The target was a nucleotidyltransferase from Ignavibacteriales.

Target sequence: MKKTLEKINELVSLGIAKNYAIGGGMGQFYYIEAGTTYDLDIMLQLNVEVELLEPLKEIYAWAKKEKFEENKEHILIEGIPVQFLPAYNELLNEAIDNANEVELFSIKTRIIRAEYLMAIMLQTYRSIDKTRLTKFFEDVDYDVQLFSQILNKFNLKAKFDEFKEKYL

Starting minibinder sequence: QINKSDLESGRKVLATPRWRYGVDEDDYETLDEFAEAIVAAFRESGHADLIEKFINSFESENFRSALRRAAAQ

All complexes described here were computer models, and the binding outcomes were predicted from them rather than measured.

## Step 1: L50D

Replacing the binder's Leu50 with aspartate gave a predicted gain. Both side chains lay against the target's Leu52 from helix 4, so the contacts did not explain the improvement. The position evidently did not need a hydrophobic residue, and this variant became the parent.

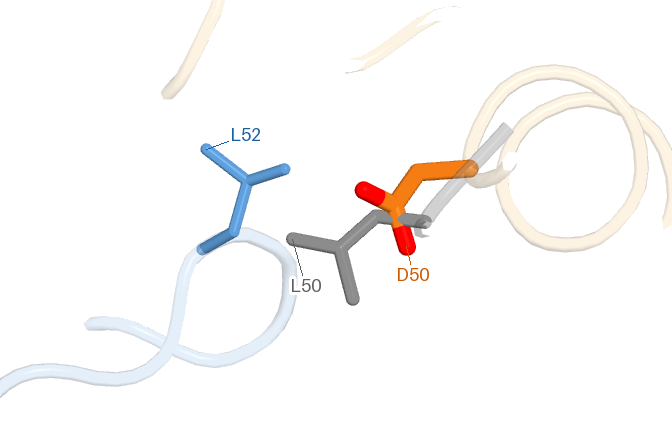
L50D beside the target's Leu52, with the old side chain in gray, the new one in orange and the target in blue. In every panel, a dashed line is a polar contact in that particular model; the description keeps to bonds found in a majority of the models.

## Step 2: T30S

T30S caused a large predicted loss, and the parent was kept. The binder's Thr30 sat in a loop without any lasting target contact, yet the serine variant could not be docked reliably. Removing a methyl group might have disturbed the binder's own structure, but the interface offered no explanation.

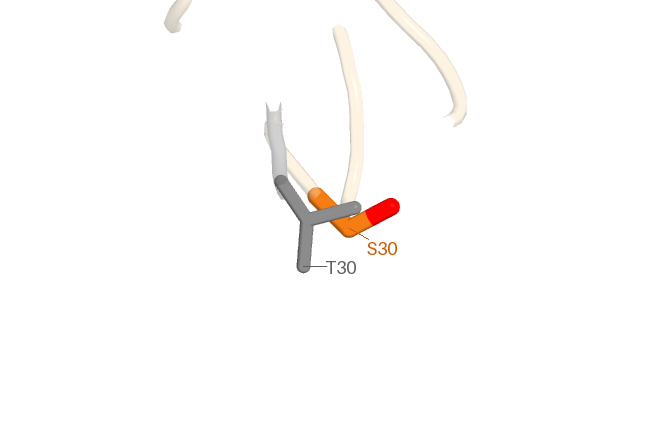
T30S laid onto the parent's pose, with no target residue close enough to draw.

## Step 3: K12R and D24T

Together, K12R and D24T led to a large predicted loss and were dropped. In the parent, Lys12 of helix 2 rested on the target's Tyr60 and formed a salt bridge with its Glu70, while Asp24, in a loop, paired with the target's Arg126. Arginine kept the charge in a different shape, and threonine removed a charge. With no dependable model of the complex, either could have been responsible.

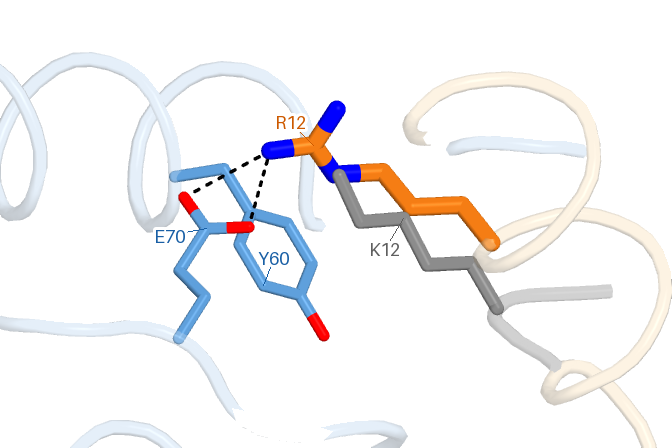
K12R with the target's Tyr60 and Glu70.

## Step 4: T16I and E59D

A predicted gain followed T16I and E59D, and both were carried forward. The binder's Thr16, in helix 2, had touched the target's Leu52 and hydrogen-bonded to its backbone. Isoleucine gave up that bond but lay against both Leu52 and Leu53, a reasonable match for such a greasy patch. Binder loop position 59 had no consistent target contact before or after. That made Ile16 the likelier contributor, although the replacements were not separated.

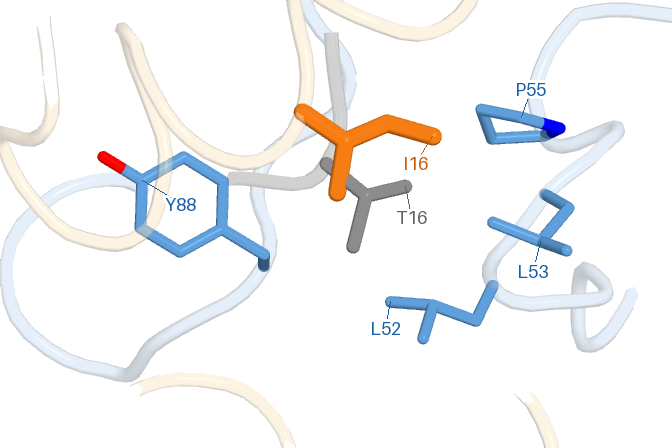
T16I with the target's Leu52, Leu53, Pro55 and Tyr88.

## Step 5: E8D, I16N and T30S

The combination of E8D, I16N and T30S produced a large predicted loss, leaving the parent in place. No reliable binding mode emerged. E8D shortened the helix 1 side chain that had paired with the target's Lys72, and I16N put a polar amide where isoleucine had met the target's Leu52 and Leu53. Since T30S had already been damaging alone, this step said little about the other two.

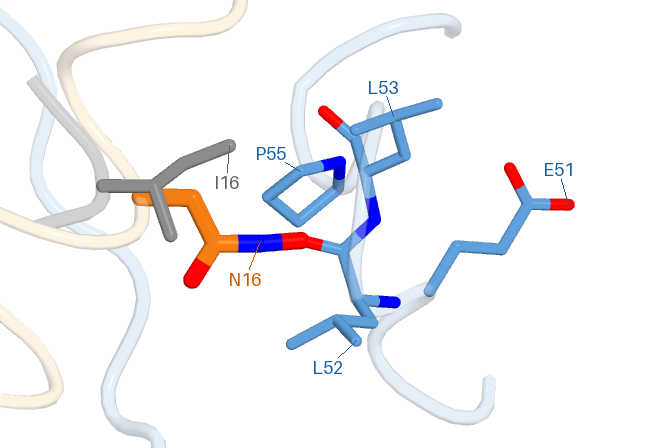
I16N with the target's Glu51, Leu52, Leu53 and Pro55.

## Step 6: E8D and V13M

Pairing E8D with V13M brought a predicted gain and a new parent. The binder's Asp8 kept the salt bridge to the target's Lys72, so the shorter acid sufficed. In helix 2, Val13 had only grazed the target's Leu53, whereas the longer, flexible methionine settled against it. That extra reach was a plausible source of the gain, though it was not tested alone.

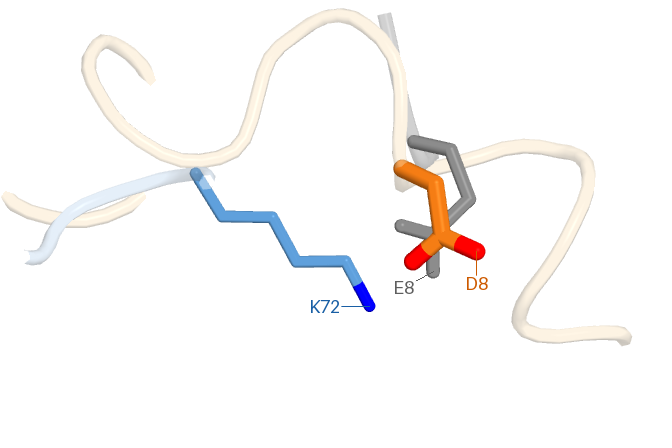
E8D with the target's Lys72.

## Step 7: I16N

On its own, I16N gave a large predicted loss and was discarded. The parent's Ile16 had nestled against the target's Leu52 and Leu53, but the asparagine variant found no convincing pose. An amide is costly to bury among leucines. The original threonine had also been polar, but its methyl group, branched shape and hydrogen bond to the target backbone probably suited the site better.

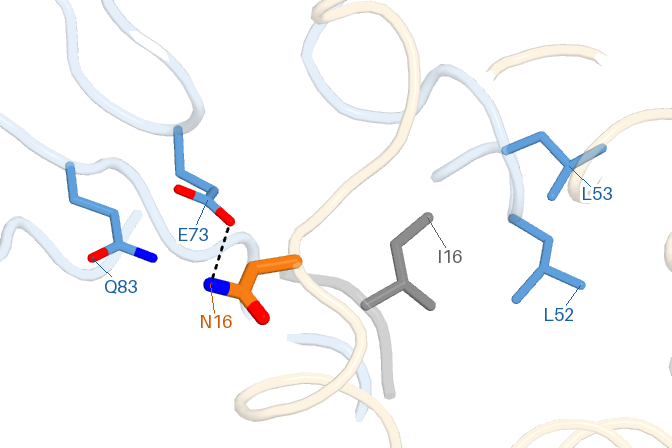
I16N with the target's Leu52, Leu53, Glu73 and Gln83.

## Step 8: R11S, P17I and Y21F

Three replacements in helix 2, R11S, P17I and Y21F, yielded a predicted gain, and all entered the parent. The binder's Arg11 had lain against the target's Lys72 and Glu73, while serine touched only Lys72 and no longer placed a positive charge beside it. Ile17 brushed the target's Leu53, where proline had made no lasting contact. Phe21, lacking tyrosine's hydroxyl, sat more firmly on the target's Leu52.

Neighbors shifted too. The binder's Ile16 moved from the leucines to the target's Pro55, its Ala15 met the target's Glu73, and its Arg18 was no longer close to the like-charged Arg126 of the target. The helix seemed to have reseated, and no single replacement could be credited.

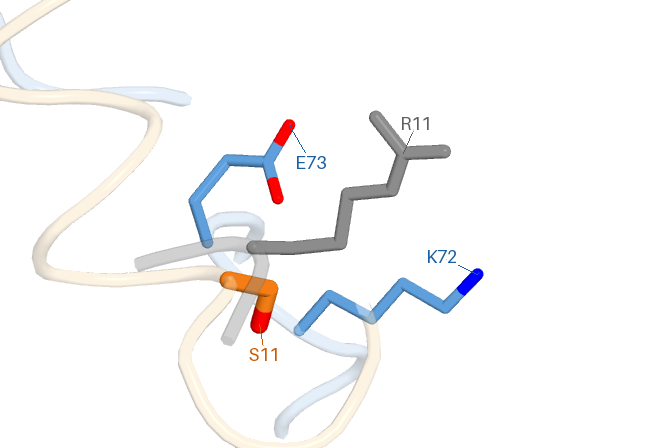
R11S with the target's Lys72 and Glu73.

## Step 9: K12I, I16V and R18Y

K12I, I16V and R18Y together resulted in a large predicted loss, and none was kept. The parent's Lys12 and Arg18 had formed salt bridges with the target's Glu70 and Glu73, respectively, and neutral side chains could not reproduce them. Valine also offered less bulk where Ile16 had met the target's Pro55 and Pro86. The complex could not be modeled with confidence, so these remained possible causes.

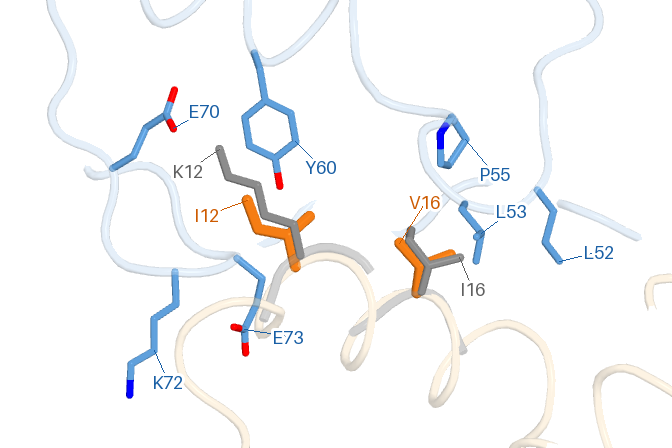
K12I and I16V laid onto the parent's pose, with the target's Leu52, Leu53, Pro55, Tyr60, Glu70, Lys72 and Glu73.

## Step 10: A15E

A large predicted loss came from A15E alone, so the parent stood. The binder's small Ala15, in helix 2, had fitted against the target's Glu73. Glutamate reached the target's Leu85 and hydrogen-bonded to its Gln83, but also put a negative charge next to Glu73. Meanwhile the binder's Ile16 came off the target's Pro55 and Pro86. Repulsion and crowding probably outweighed the added contacts.

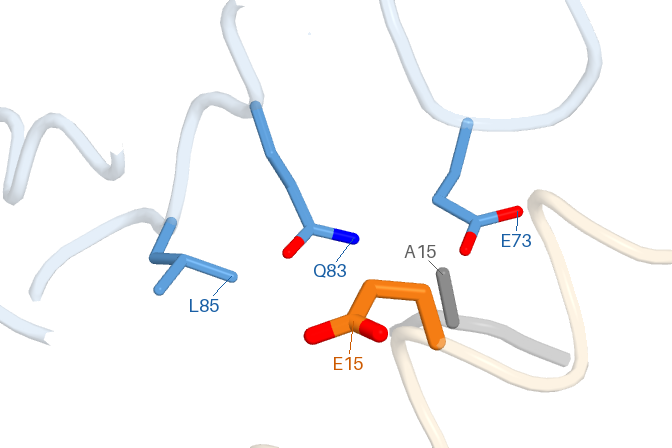
A15E with the target's Glu73, Gln83 and Leu85.

## Step 11: R20K and D24N

With R20K and D24N, the design suffered a large predicted loss and was set aside. Lys20 in helix 2 reproduced arginine's contacts with the target's Leu52 and Tyr88, including the backbone hydrogen bond. The binder's Asn24, however, left the target's Arg126, and its Asp27 stopped hydrogen-bonding to the target's Ser127. This suggested that the acid at 24 helped hold the loop in place, though R20K could not be ruled out.

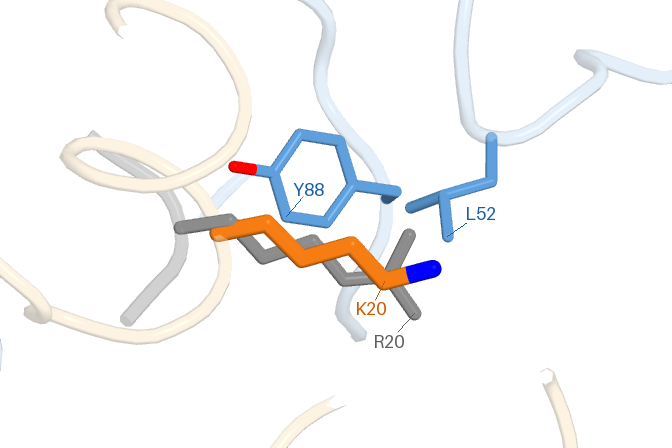
R20K with the target's Leu52 and Tyr88.

## Step 12: W19M and F54K

W19M plus F54K ended in a large predicted loss, and the parent was retained. From helix 2, the binder's Trp19 had filled a pocket formed by the target's Met43, Leu85, Tyr88, Leu92 and Ile120, and hydrogen-bonded to the backbone of Pro86. Methionine packed only against Leu85, with a backbone hydrogen bond to Tyr88. In helix 4, the binder's Lys54 traded phenylalanine's contact with the target's Leu53 for a salt bridge to its Glu54. The new ion pair apparently could not offset the hydrophobic packing lost at both sites.

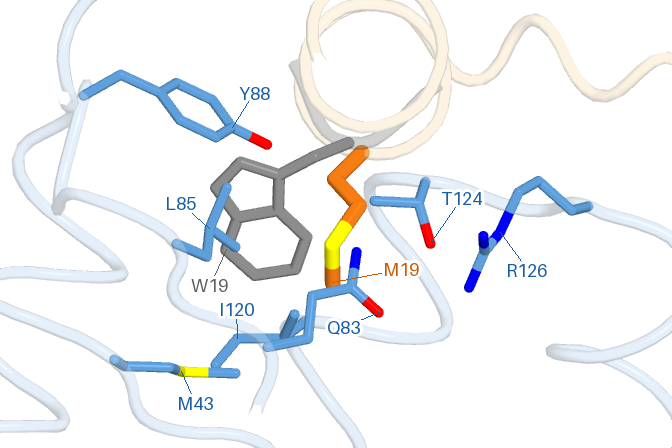
W19M with the target's Met43, Gln83, Leu85, Tyr88, Ile120, Thr124 and Arg126.

## Step 13: A15E and D50Y

Combining A15E with D50Y also gave a large predicted loss, and neither was adopted. The binder's Glu15 again sat beside the target's like-charged Glu73. Tyr50 touched the target's Leu52 and Leu53, just as aspartate had. The larger ring did not rescue A15E, and its own effect remained unknown.

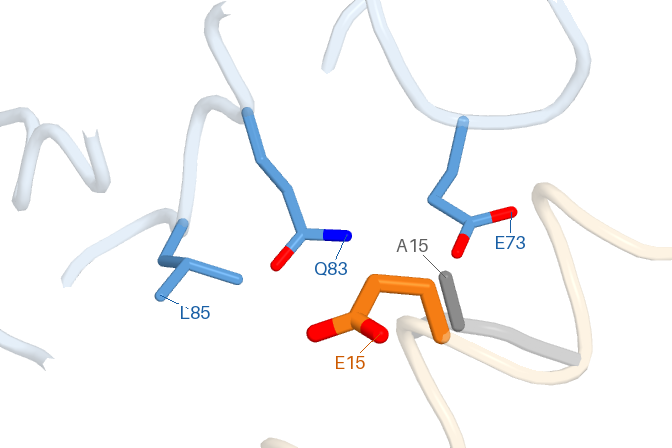
A15E with the target's Glu73, Gln83 and Leu85.

## Step 14: K12F and R20I

The outcome for K12F and R20I was a large predicted loss, with the parent unchanged. Phenylalanine could not replace the salt bridge from the binder's Lys12 to the target's Glu70. Isoleucine was shorter than Arg20, whose long chain had lain along the target's Leu52 and Tyr88. No trustworthy pose was obtained to show which mattered more.

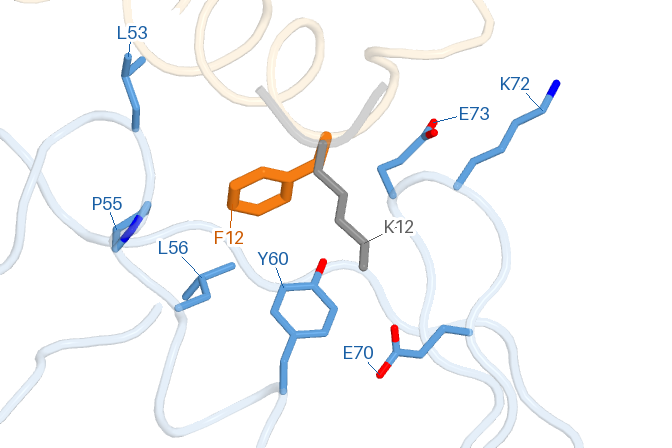
K12F with the target's Leu53, Pro55, Leu56, Tyr60, Glu70, Lys72 and Glu73.

## Step 15: K12E, M13F and W19F

K12E, M13F and W19F were rejected after a large predicted loss. The binder's Glu12 still touched the target's Tyr60, but the reversed charge removed the bridge to Glu70. Phe13 kept methionine's contact with the target's Leu53 but not with its Glu54. Phe19 occupied much of the tryptophan pocket, yet missed the target's Ile120 and the hydrogen bond to Pro86. Each replacement gave something up, and any could have contributed.

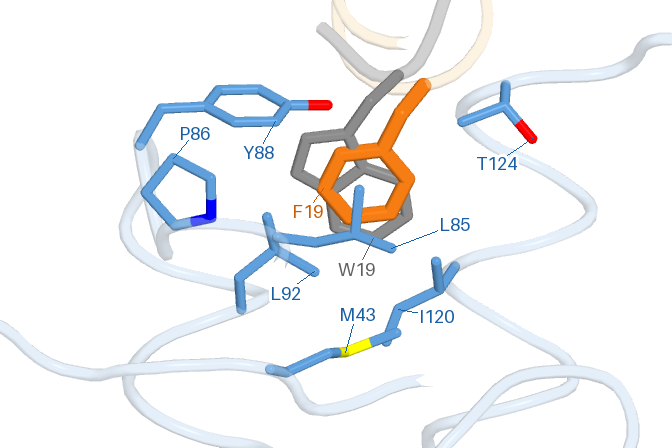
W19F with the target's Met43, Leu85, Pro86, Tyr88, Leu92, Ile120 and Thr124.

## Step 16: D8F and M13N

Introducing D8F and M13N caused a large predicted loss, so both were abandoned. The binder's Phe8 leaned on the target's Lys72 without aspartate's salt bridge. The short, polar Asn13 only skimmed the target's Leu53 and Glu54, which methionine had covered. The binder's Lys53 also lost its salt bridges to the target's Glu51 and Glu54, suggesting that the disturbance spread to helix 4.

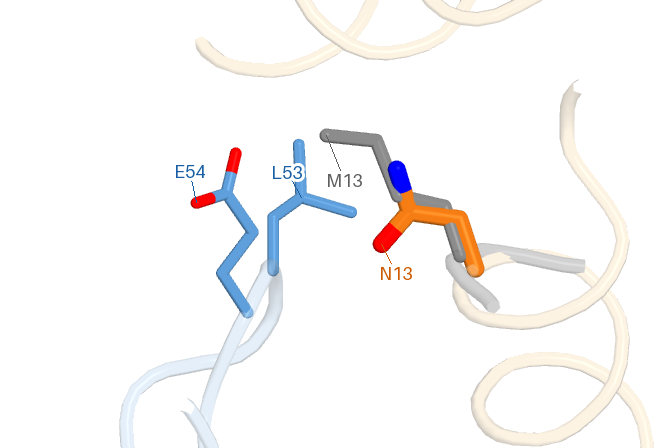
M13N with the target's Leu53 and Glu54.

## Step 17: D8F, K12T and D27E

For D8F, K12T and D27E, the result was a large predicted loss, and the parent stayed. The binder's Phe8 again lacked the salt bridge to the target's Lys72. Thr12 touched the target's Tyr60 and hydrogen-bonded to the backbone of Lys72, but gave up the pairing with Glu70. In the binder's loop, Glu27 held only the backbone of the target's Ser127, whereas aspartate had also bonded to its side chain. The missing polar interactions probably added up.

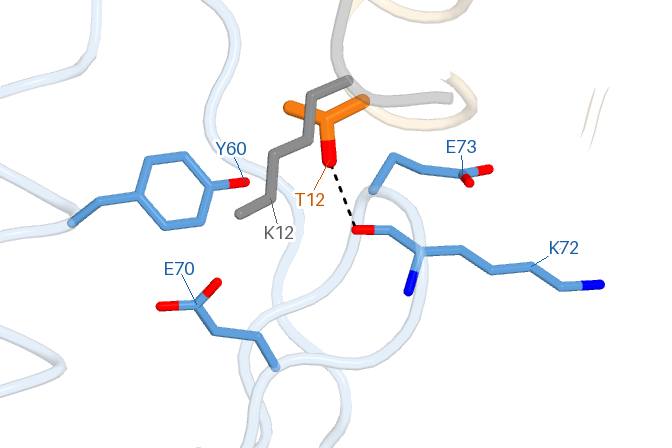
K12T with the target's Tyr60, Glu70, Lys72 and Glu73.

## The final design

The best design was the parent from step 8, carrying E8D, R11S, V13M, T16I, P17I, Y21F, L50D and E59D. It showed a large predicted gain over the start, with a confidently modeled interface.

Final sequence: QINKSDLDSGSKMLAIIRWRFGVDEDDYETLDEFAEAIVAAFRESGHADDIEKFINSFDSENFRSALRRAAAQ

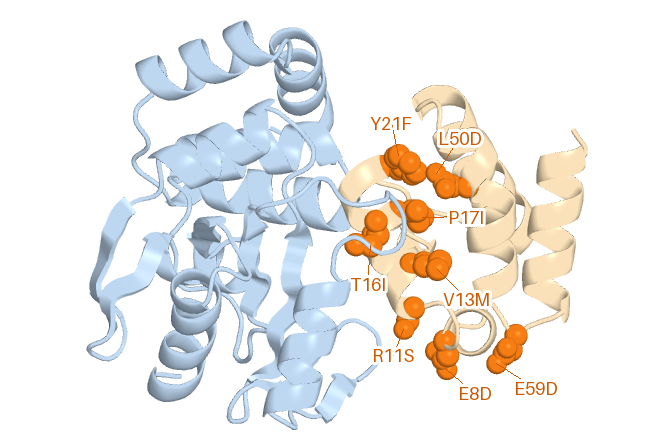
The whole final complex, with the target in pale blue, the binder in pale orange and the side chains that differ from the start as orange spheres.

The predictions favored a binder whose helix 2 supplied most of the hydrophobic packing. Trp19 filled the target's pocket around Met43, Leu85, Tyr88, Leu92 and Ile120, and Ile16 met its Pro55 and Pro86. The target's Leu52 and Leu53 were covered by the binder's Met13, Arg20, Phe21, Phe42 and Phe54, with aspartate preferred to leucine at nearby position 50.

Around that core, the models favored complementary polar groups: an acid at binder position 8 for the target's Lys72, Lys12 for its Glu70, Arg18 for its Glu73, and Lys53 for its Glu51 and Glu54. The binder's loop did best with aspartates at 24 and 27, facing the target's Arg126 and Ser127. Most of these preferences were inferred from contacts and combined replacements.

The clearest things to avoid, each a large predicted loss by itself, were asparagine at binder position 16, glutamate in place of the small Ala15, and serine in place of Thr30. Designs that replaced the binder's Lys12 or shrank its Trp19 also fared poorly in the predictions, though always alongside other changes.